Scientist: The target is an Agaricomycetes protein annotated as ribosome maturation protein SDO1/SBDS C-terminal domain-containing protein, possibly just one domain of it: MRVRVTMPVNDGKRLREQIVEGAEKVEGDEMGQEEWEVVMLIDPGQFRVMNELLQKECKGKGRIETMSFAATASS

The starting nanobody, numbered sequentially along its chain, is: DVQLQASGGGSVQAGGSLRLSCVASQNILSFYFMGWYRQVPGSQRERVALISIDSTRYAGSVEGRFTISRDNAKNSIYLQMNNLKPEDSAVYYCRAISSGAYWGQGTQVTVSS

The predicted pose of the binder on its target:
């Protein structure tokens, strides 16, 4: 499944390695001025673990969103 | 911090079996992921197997031959390697993901034909 993970940039610098470790493939990885955004393919069974990681390590400031329904690129 | 100790490497003939063990210094239920990785000289480390509370994943080259498992009471994960081939020869590393990302020391696996 394709997911989009976002978090504040400082948390992203700290957690990037942990977040991408669960990925089958990283499709996008951008450290913006305020937010880090990564788009990656994960096994569906890893979605819950990834969400738990964000809740515990990012203290609710991180988000994970599925992109499978609206996977068509739009501008 | 998290400490990981891998063991169980050695030399075996092709077709043989080995079981790797990795003991963590803390409760492994607190990790988001644990896994086994391997590295041959001149290559990057590759993921061999990954385990979480909800799933296991394997590299295609080892699927059906290798099994990752865990023993929560012993704070350990294992890699059962069956039907070993010379191309499985590598240094094998244990890894754990919690608040940080951690590696164990490598253990050498050598498979002779």
């Amino acid at each position: 499944m394709r997911v989009r993970v976002t978090m504040p940039v400082n948390d992203g610098k700290r957690l990037r390695e942990q977040i991408v470790e669960g990925a089958e493939k990283v499709e996008g990885d951008e450290m913006g001025q305020e937010e880090w955004e990564v788009v990656m393919l994960i096994d569906p069974g890893q979605f819950r673990v990834m969400n738990e990681l964000l809740q515990k390590e990012c203290k609710g400031k991180g988000r994970i969103e599925t992109m499978s329904f609206a996977a068509t690129a739009s501008s | 911090d998290v400490q990981l100790q891998a063991s169980g490497g050695g030399s075996v003939q092709a077709g043989g079996s080995l079981r790797l063990s990795c003991v963590a210094s803390q409760n492994i239920l607190s990790f988001y992921f644990m896994g086994w990785y391997r590295q041959v000289p001149g290559s990057q480390r590759e993921r061999v197997a990954l385990i979480s509370i909800d799933s296991t994943r394997y590299a295609g080259s080892v699927e059906g031959r290798f099994t990752i498992s865990r023993d929560n009471a012993k704070n350990s994960i294992y890699l059962q390697m069956n039907n070993l081939k010379p191309e499985d020869s590598a240094v094998y590393y244990c890894r754990a993901i919690s608040s940080g990302a951690y590696w164990g020391q490598g253990t050498q696996v050598t498979v002779s034909s």

Colleague: All structures and effects here are computed rather than measured, so real binding may differ.

Scientist: What happens with binder Ser52 to Trp in CDR2, together with Ser99 to His in CDR3?

Colleague: Ser52 grazes target Val49, and Ser99's backbone hydrogen-bonds to target Gln18. The mutant is predicted to be deleterious, so the starting sequence remains the working design. Its placement is uncertain, and neither change can be blamed individually.

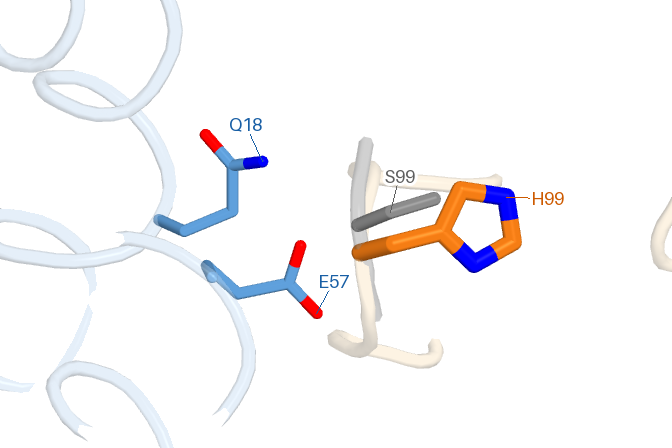
Ser99 to His near target Gln18 and Glu57, with the old side chain gray, the new one orange and target residues blue. Each close-up shows one of several predicted models, with close polar atoms joined by dashes; the description keeps to bonds found in a majority of the models.

Scientist: And binder Arg57 to Ile, in CDR2?

Colleague: Arg57 forms salt bridges with target Glu24 and Asp43. The change is predicted to be neutral and is not kept. Ile rests against target Gln46, while binder Leu50 gains contact with target Glu21, perhaps offsetting the lost bridges.

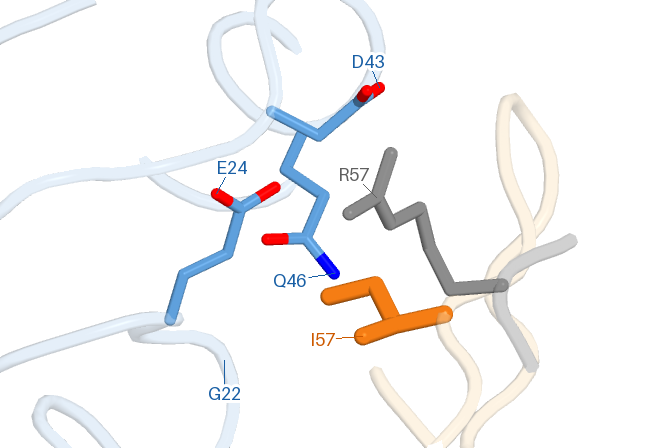
Arg57 to Ile, with target Gly22, Glu24, Asp43 and Gln46.

Scientist: What about Ser98 to His with Ser99 to Leu, in the binder's CDR3?

Colleague: Ser98 brushes target Gln18 beside Ser99's backbone bond. This is a large predicted loss, with no reliable binding arrangement. Bulkier side chains may crowd the loop.

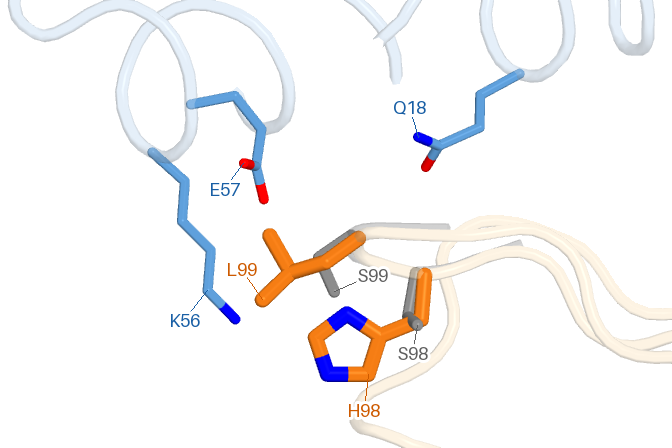
Ser98 to His and Ser99 to Leu, with target Gln18, Lys56 and Glu57.

Scientist: How does binder Tyr32 to Arg fare, in CDR1?

Colleague: Tyr32 lies against the target helix at Val49, Glu52, Leu53, Lys56 and Glu57, hydrogen-bonding to Glu57. The change is expected to hurt badly, and the binder finds no dependable position. Arg could pair with the glutamates, but probably cannot replace a ring against the hydrophobic residues.

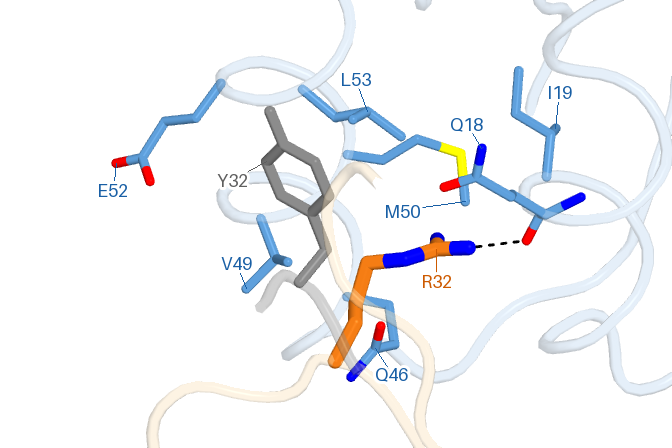
Tyr32 to Arg, with target residues including Val49, Met50, Glu52 and Leu53.

Scientist: And binder Tyr32 to Gln?

Colleague: That replaces the same helix-facing ring, and is predicted to be strongly deleterious. The docking is unresolved, suggesting that the ability to hydrogen-bond is not enough here.

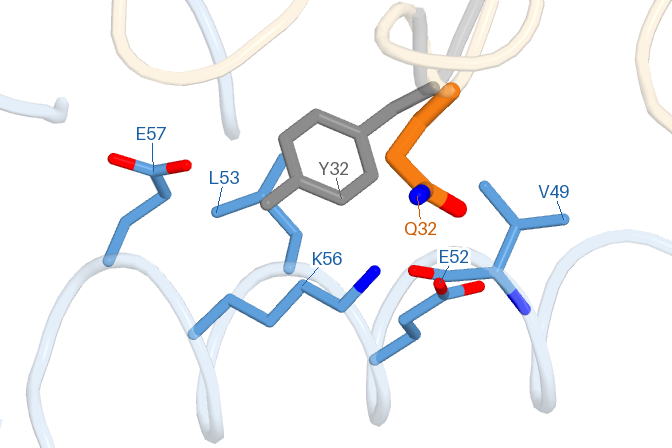
Tyr32 to Gln, overlaid on the earlier pose, with target Val49, Glu52, Leu53, Lys56 and Glu57.

Scientist: What does binder Arg57 to Tyr do?

Colleague: It removes the arginine bridging target Glu24 and Asp43, and the result is a predicted loss. Tyr contacts both and hydrogen-bonds to Glu24, but binder Tyr32 loses target Val49. Since Ile is tolerated, the large ring may be shifting the binder, rather than lost charge being the whole problem.

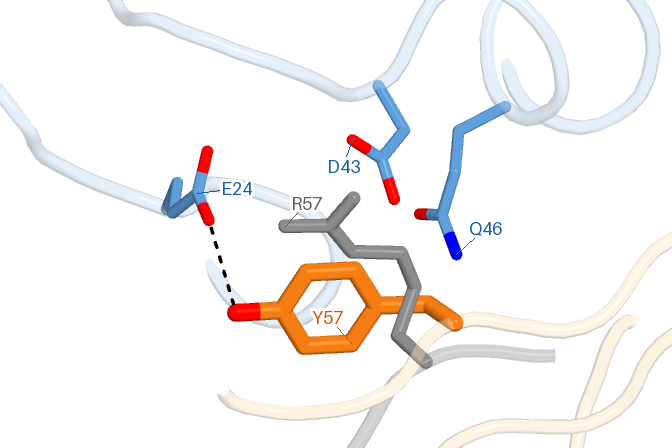
Arg57 to Tyr, with target Glu24, Asp43 and Gln46.

Scientist: Suppose the binder's CDR1 takes Tyr32 to Ala and Phe33 to Leu?

Colleague: Tyr32 covers the helix around target Leu53, and Phe33 nestles among target Gly22, Gln46, Val49 and Met50. The pair is expected to hurt greatly, leaving no trustworthy pose. Lost aromatic surface is a plausible cause, though Phe33's share is unknown.

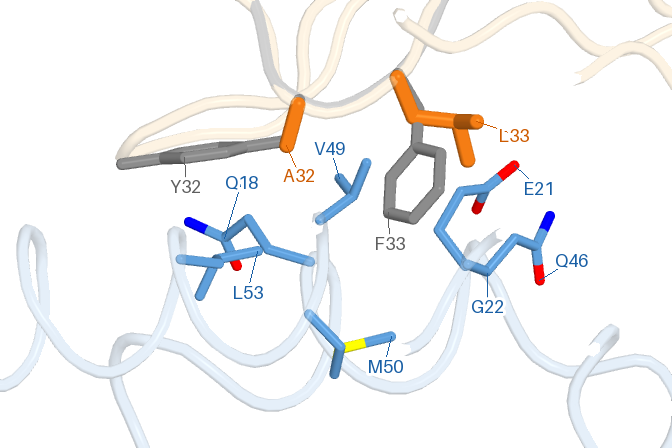
Tyr32 to Ala and Phe33 to Leu, overlaid on the earlier pose, with target residues including Gly22, Val49, Met50 and Leu53.

Scientist: How about binder Ala101 to Ile, in CDR3?

Colleague: Ala101 sits against target Glu17. The change is predicted to be beneficial, and this mutant becomes the working design. Ile reaches both Glu17 and Gln18, probably covering their nonpolar stems. Binder Leu50 and Asp54 gain contact with target Glu21 and Gly45, respectively. Meanwhile, binder Arg57 loses its bridge to target Glu24, and binder Arg95 no longer leans on Glu21.

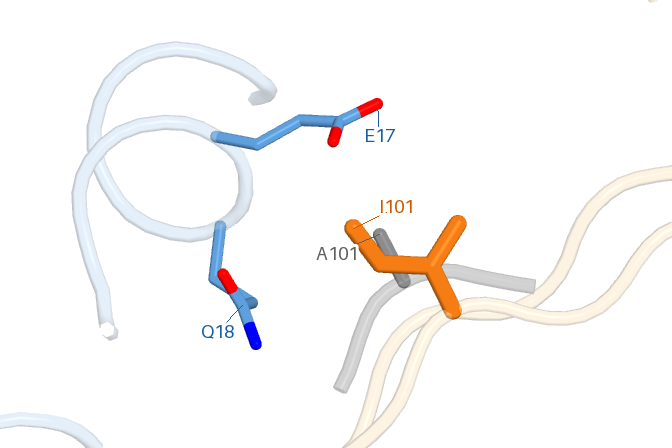
Ala101 to Ile, with target Glu17 and Gln18.

Scientist: What of binder Tyr32 to Thr with Ser99 to Thr?

Colleague: Tyr32 still meets target Val49, Glu52, Leu53 and Glu57, and Ser99 keeps its backbone bond to target Gln18. A large loss is predicted, with no convincing complex. Losing the ring could suffice, but the changes are not separated.

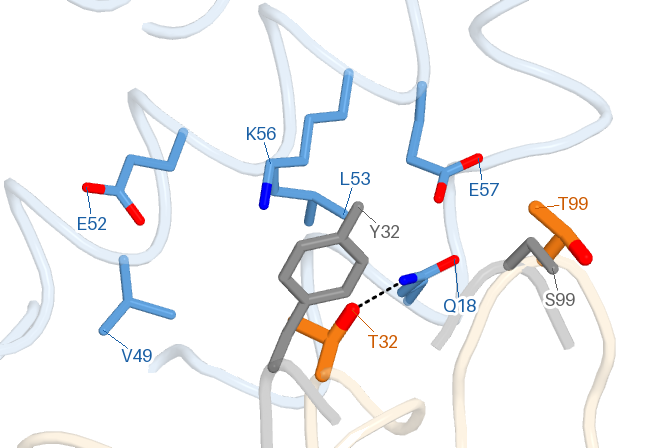
Tyr32 to Thr and Ser99 to Thr, with target residues including Gln18, Val49, Leu53 and Glu57.

Scientist: And binder Tyr32 to Lys?

Colleague: Lys replaces the ring lying along that helix and bonding to target Glu57. It is expected to hurt severely, and the binding geometry is uncertain. As with Arg, positive charge seems a poor substitute for a flat aromatic face.

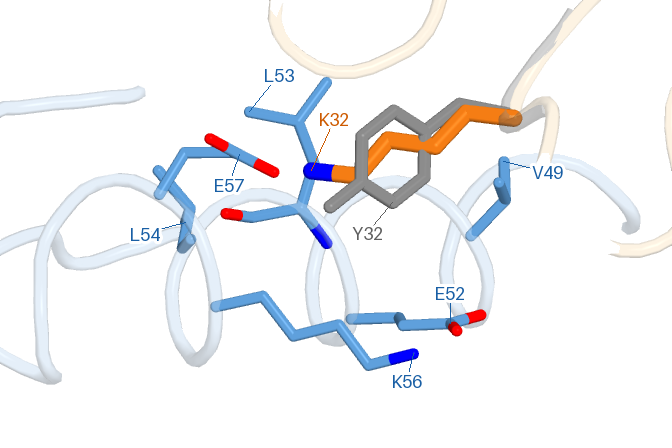
Tyr32 to Lys, overlaid on the earlier pose, with target residues including Val49, Glu52, Leu53 and Glu57.

Scientist: What comes of Asp54 to Thr with Ser55 to Arg, in the binder's CDR2?

Colleague: Asp54 rests on target Gly45, while Ser55 skims target Asp43 and Gln46. Together they are predicted to be strongly deleterious. No dependable pose emerges, so crowding near Gly45 is only a guess.

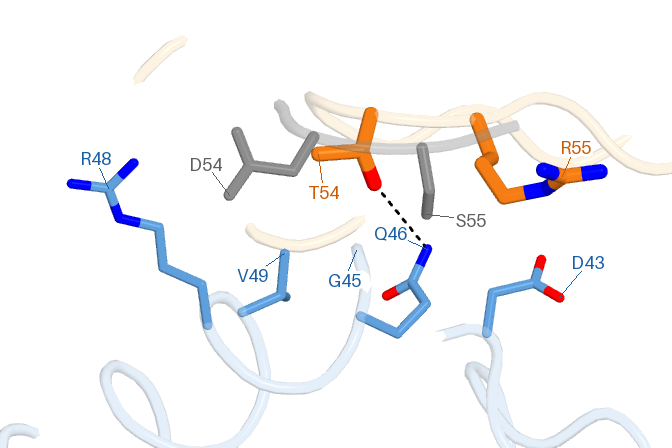
Asp54 to Thr and Ser55 to Arg, with target residues including Asp43, Gly45, Gln46 and Arg48.

Scientist: And binder Arg57 to His?

Colleague: Arg57 now lies against target Glu24 and hydrogen-bonds to target Gln46 and the Gly22 backbone. The prediction is neutral, so Arg stays. His retains only the Glu24 contact, suggesting that those hydrogen bonds are dispensable.

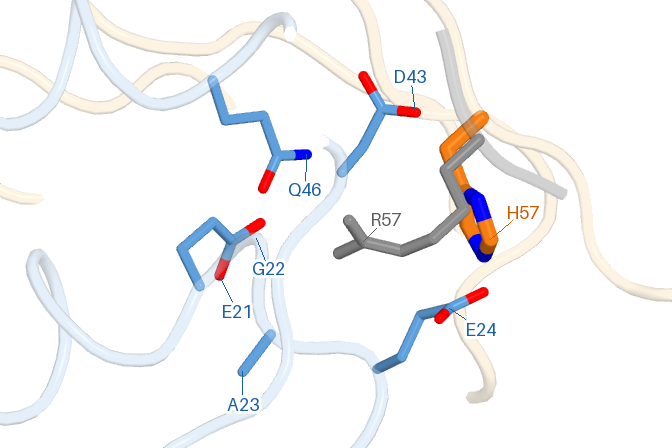
Arg57 to His, with target residues including Gly22, Glu24, Asp43 and Gln46.

Scientist: How does binder Ser52 to Asp compare?

Colleague: Ser52 makes only glancing contact with target Gln46 and Val49. This mutant is a predicted loss. Asp presses against Val49, and placing a charge beside that hydrophobic side chain probably costs favorable contact with water.

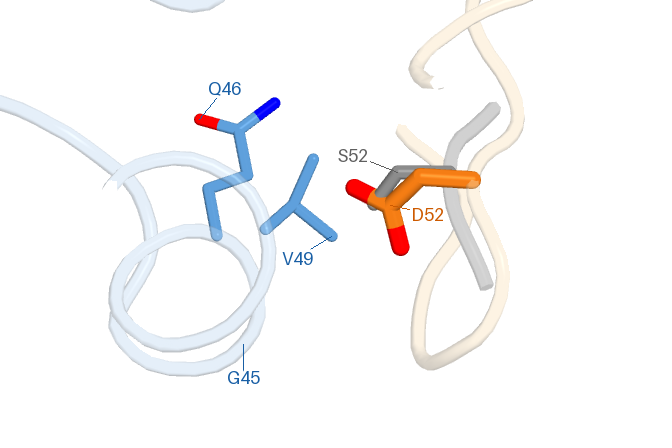
Ser52 to Asp, with target Gly45, Gln46 and Val49.

Scientist: What about binder Ser98 to Thr?

Colleague: Ser98 just reaches target Gln18. The change is expected to make no difference and is left out. Thr touches Gln18 just as lightly, so its extra methyl apparently finds little to do.

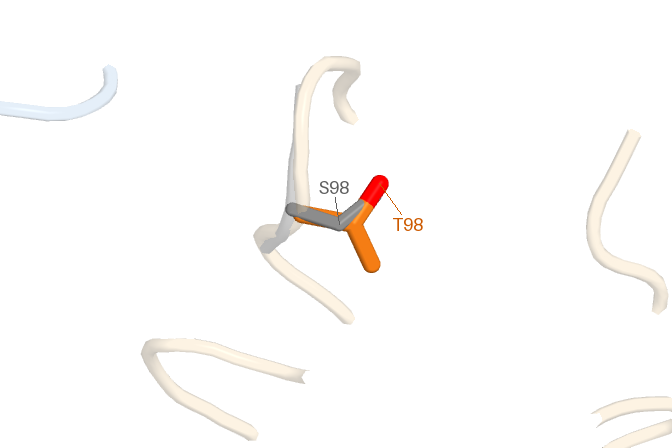
Ser98 to Thr, with no target residue near enough to be drawn.

Scientist: And binder Ile97 to Val, in CDR3?

Colleague: Ile97 sits against target Gln18 and Glu21. Val is expected to help and joins Ile101 in the working design. It keeps both contacts, while binder Arg57 regains its bridge to target Glu24 and gives up the Gly22 backbone bond. The smaller side chain may seat more easily, though the contacts do not clearly explain the gain.

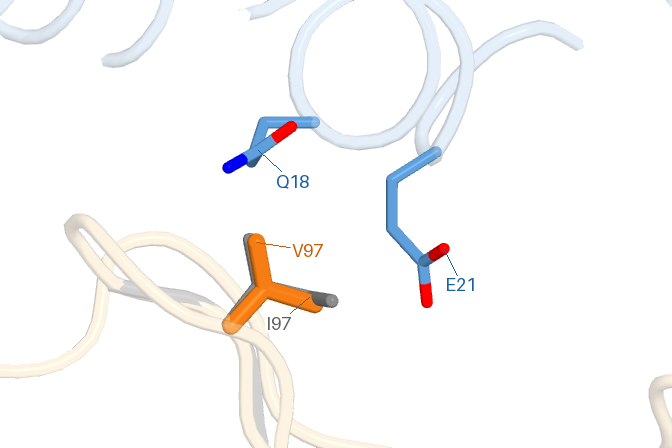
Ile97 to Val, with target Gln18 and Glu21.

Scientist: What happens with Ile53 to Arg and Asp54 to Gly, in the binder's CDR2?

Colleague: Ile53 has no consistent target contact, while Asp54 touches target Gly45 and forms a salt bridge with target Arg48. The pair is a predicted gain, and both enter the working design. Arg53 bridges to target Glu52, and Gly54 only brushes target Asp43 and Gly45. The Arg48 bridge goes, as does binder Arg95's bridge to target Glu17. The new charge pair or a more flexible loop may help, but their contributions cannot be separated.

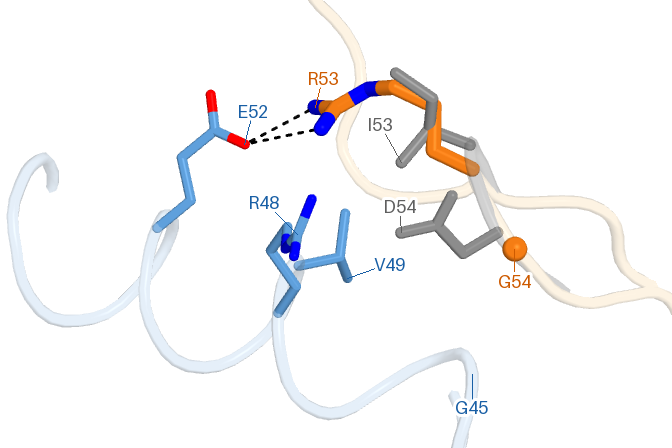
Ile53 to Arg and Asp54 to Gly, with target Gly45, Arg48, Val49 and Glu52.

Scientist: Which design comes out best overall?

Colleague: The one carrying Arg53, Gly54, Val97 and Ile101, a large predicted gain over the start with a confidently modelled interface: DVQLQASGGGSVQAGGSLRLSCVASQNILSFYFMGWYRQVPGSQRERVALISRGSTRYAGSVEGRFTISRDNAKNSIYLQMNNLKPEDSAVYYCRAVSSGIYWGQGTQVTVSS

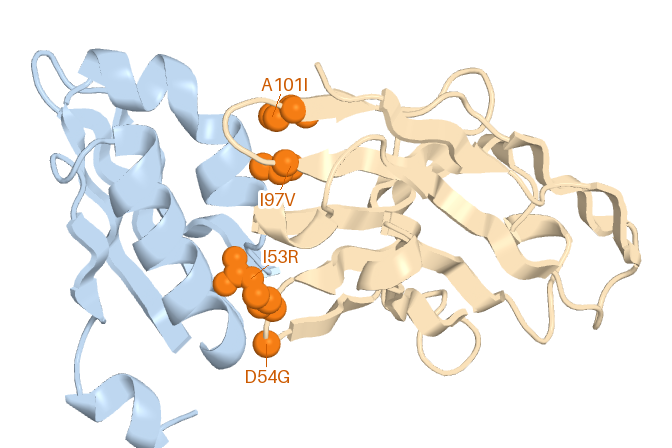
The whole final complex, with the target pale blue, the binder pale orange and side chains that differ from the start as orange spheres.

Scientist: So what does this target want from a binder?

Colleague: The predictions favor aromatic cover for the target helix bearing Val49, Met50 and Leu53. Binder Tyr32 has the clearest support, since every mutant replacing it is expected to hurt greatly. Phe33 lies alongside, though it is never changed alone.

On the target's Glu17, Gln18 and Glu21, they favor well-sized hydrophobic side chains, Val at binder position 97 and Ile at 101. Binder Tyr37, Arg47 and Arg95 supply polar contacts around Glu21 but are untested. In CDR2, Arg53 facing target Glu52 is favored together with Gly54, while position 57 tolerates Arg, Ile or His.

They argue against Tyr at binder position 57 and Asp at 52. Enlarging Ser55 or Ser99 also looks risky, although that evidence comes only from paired changes.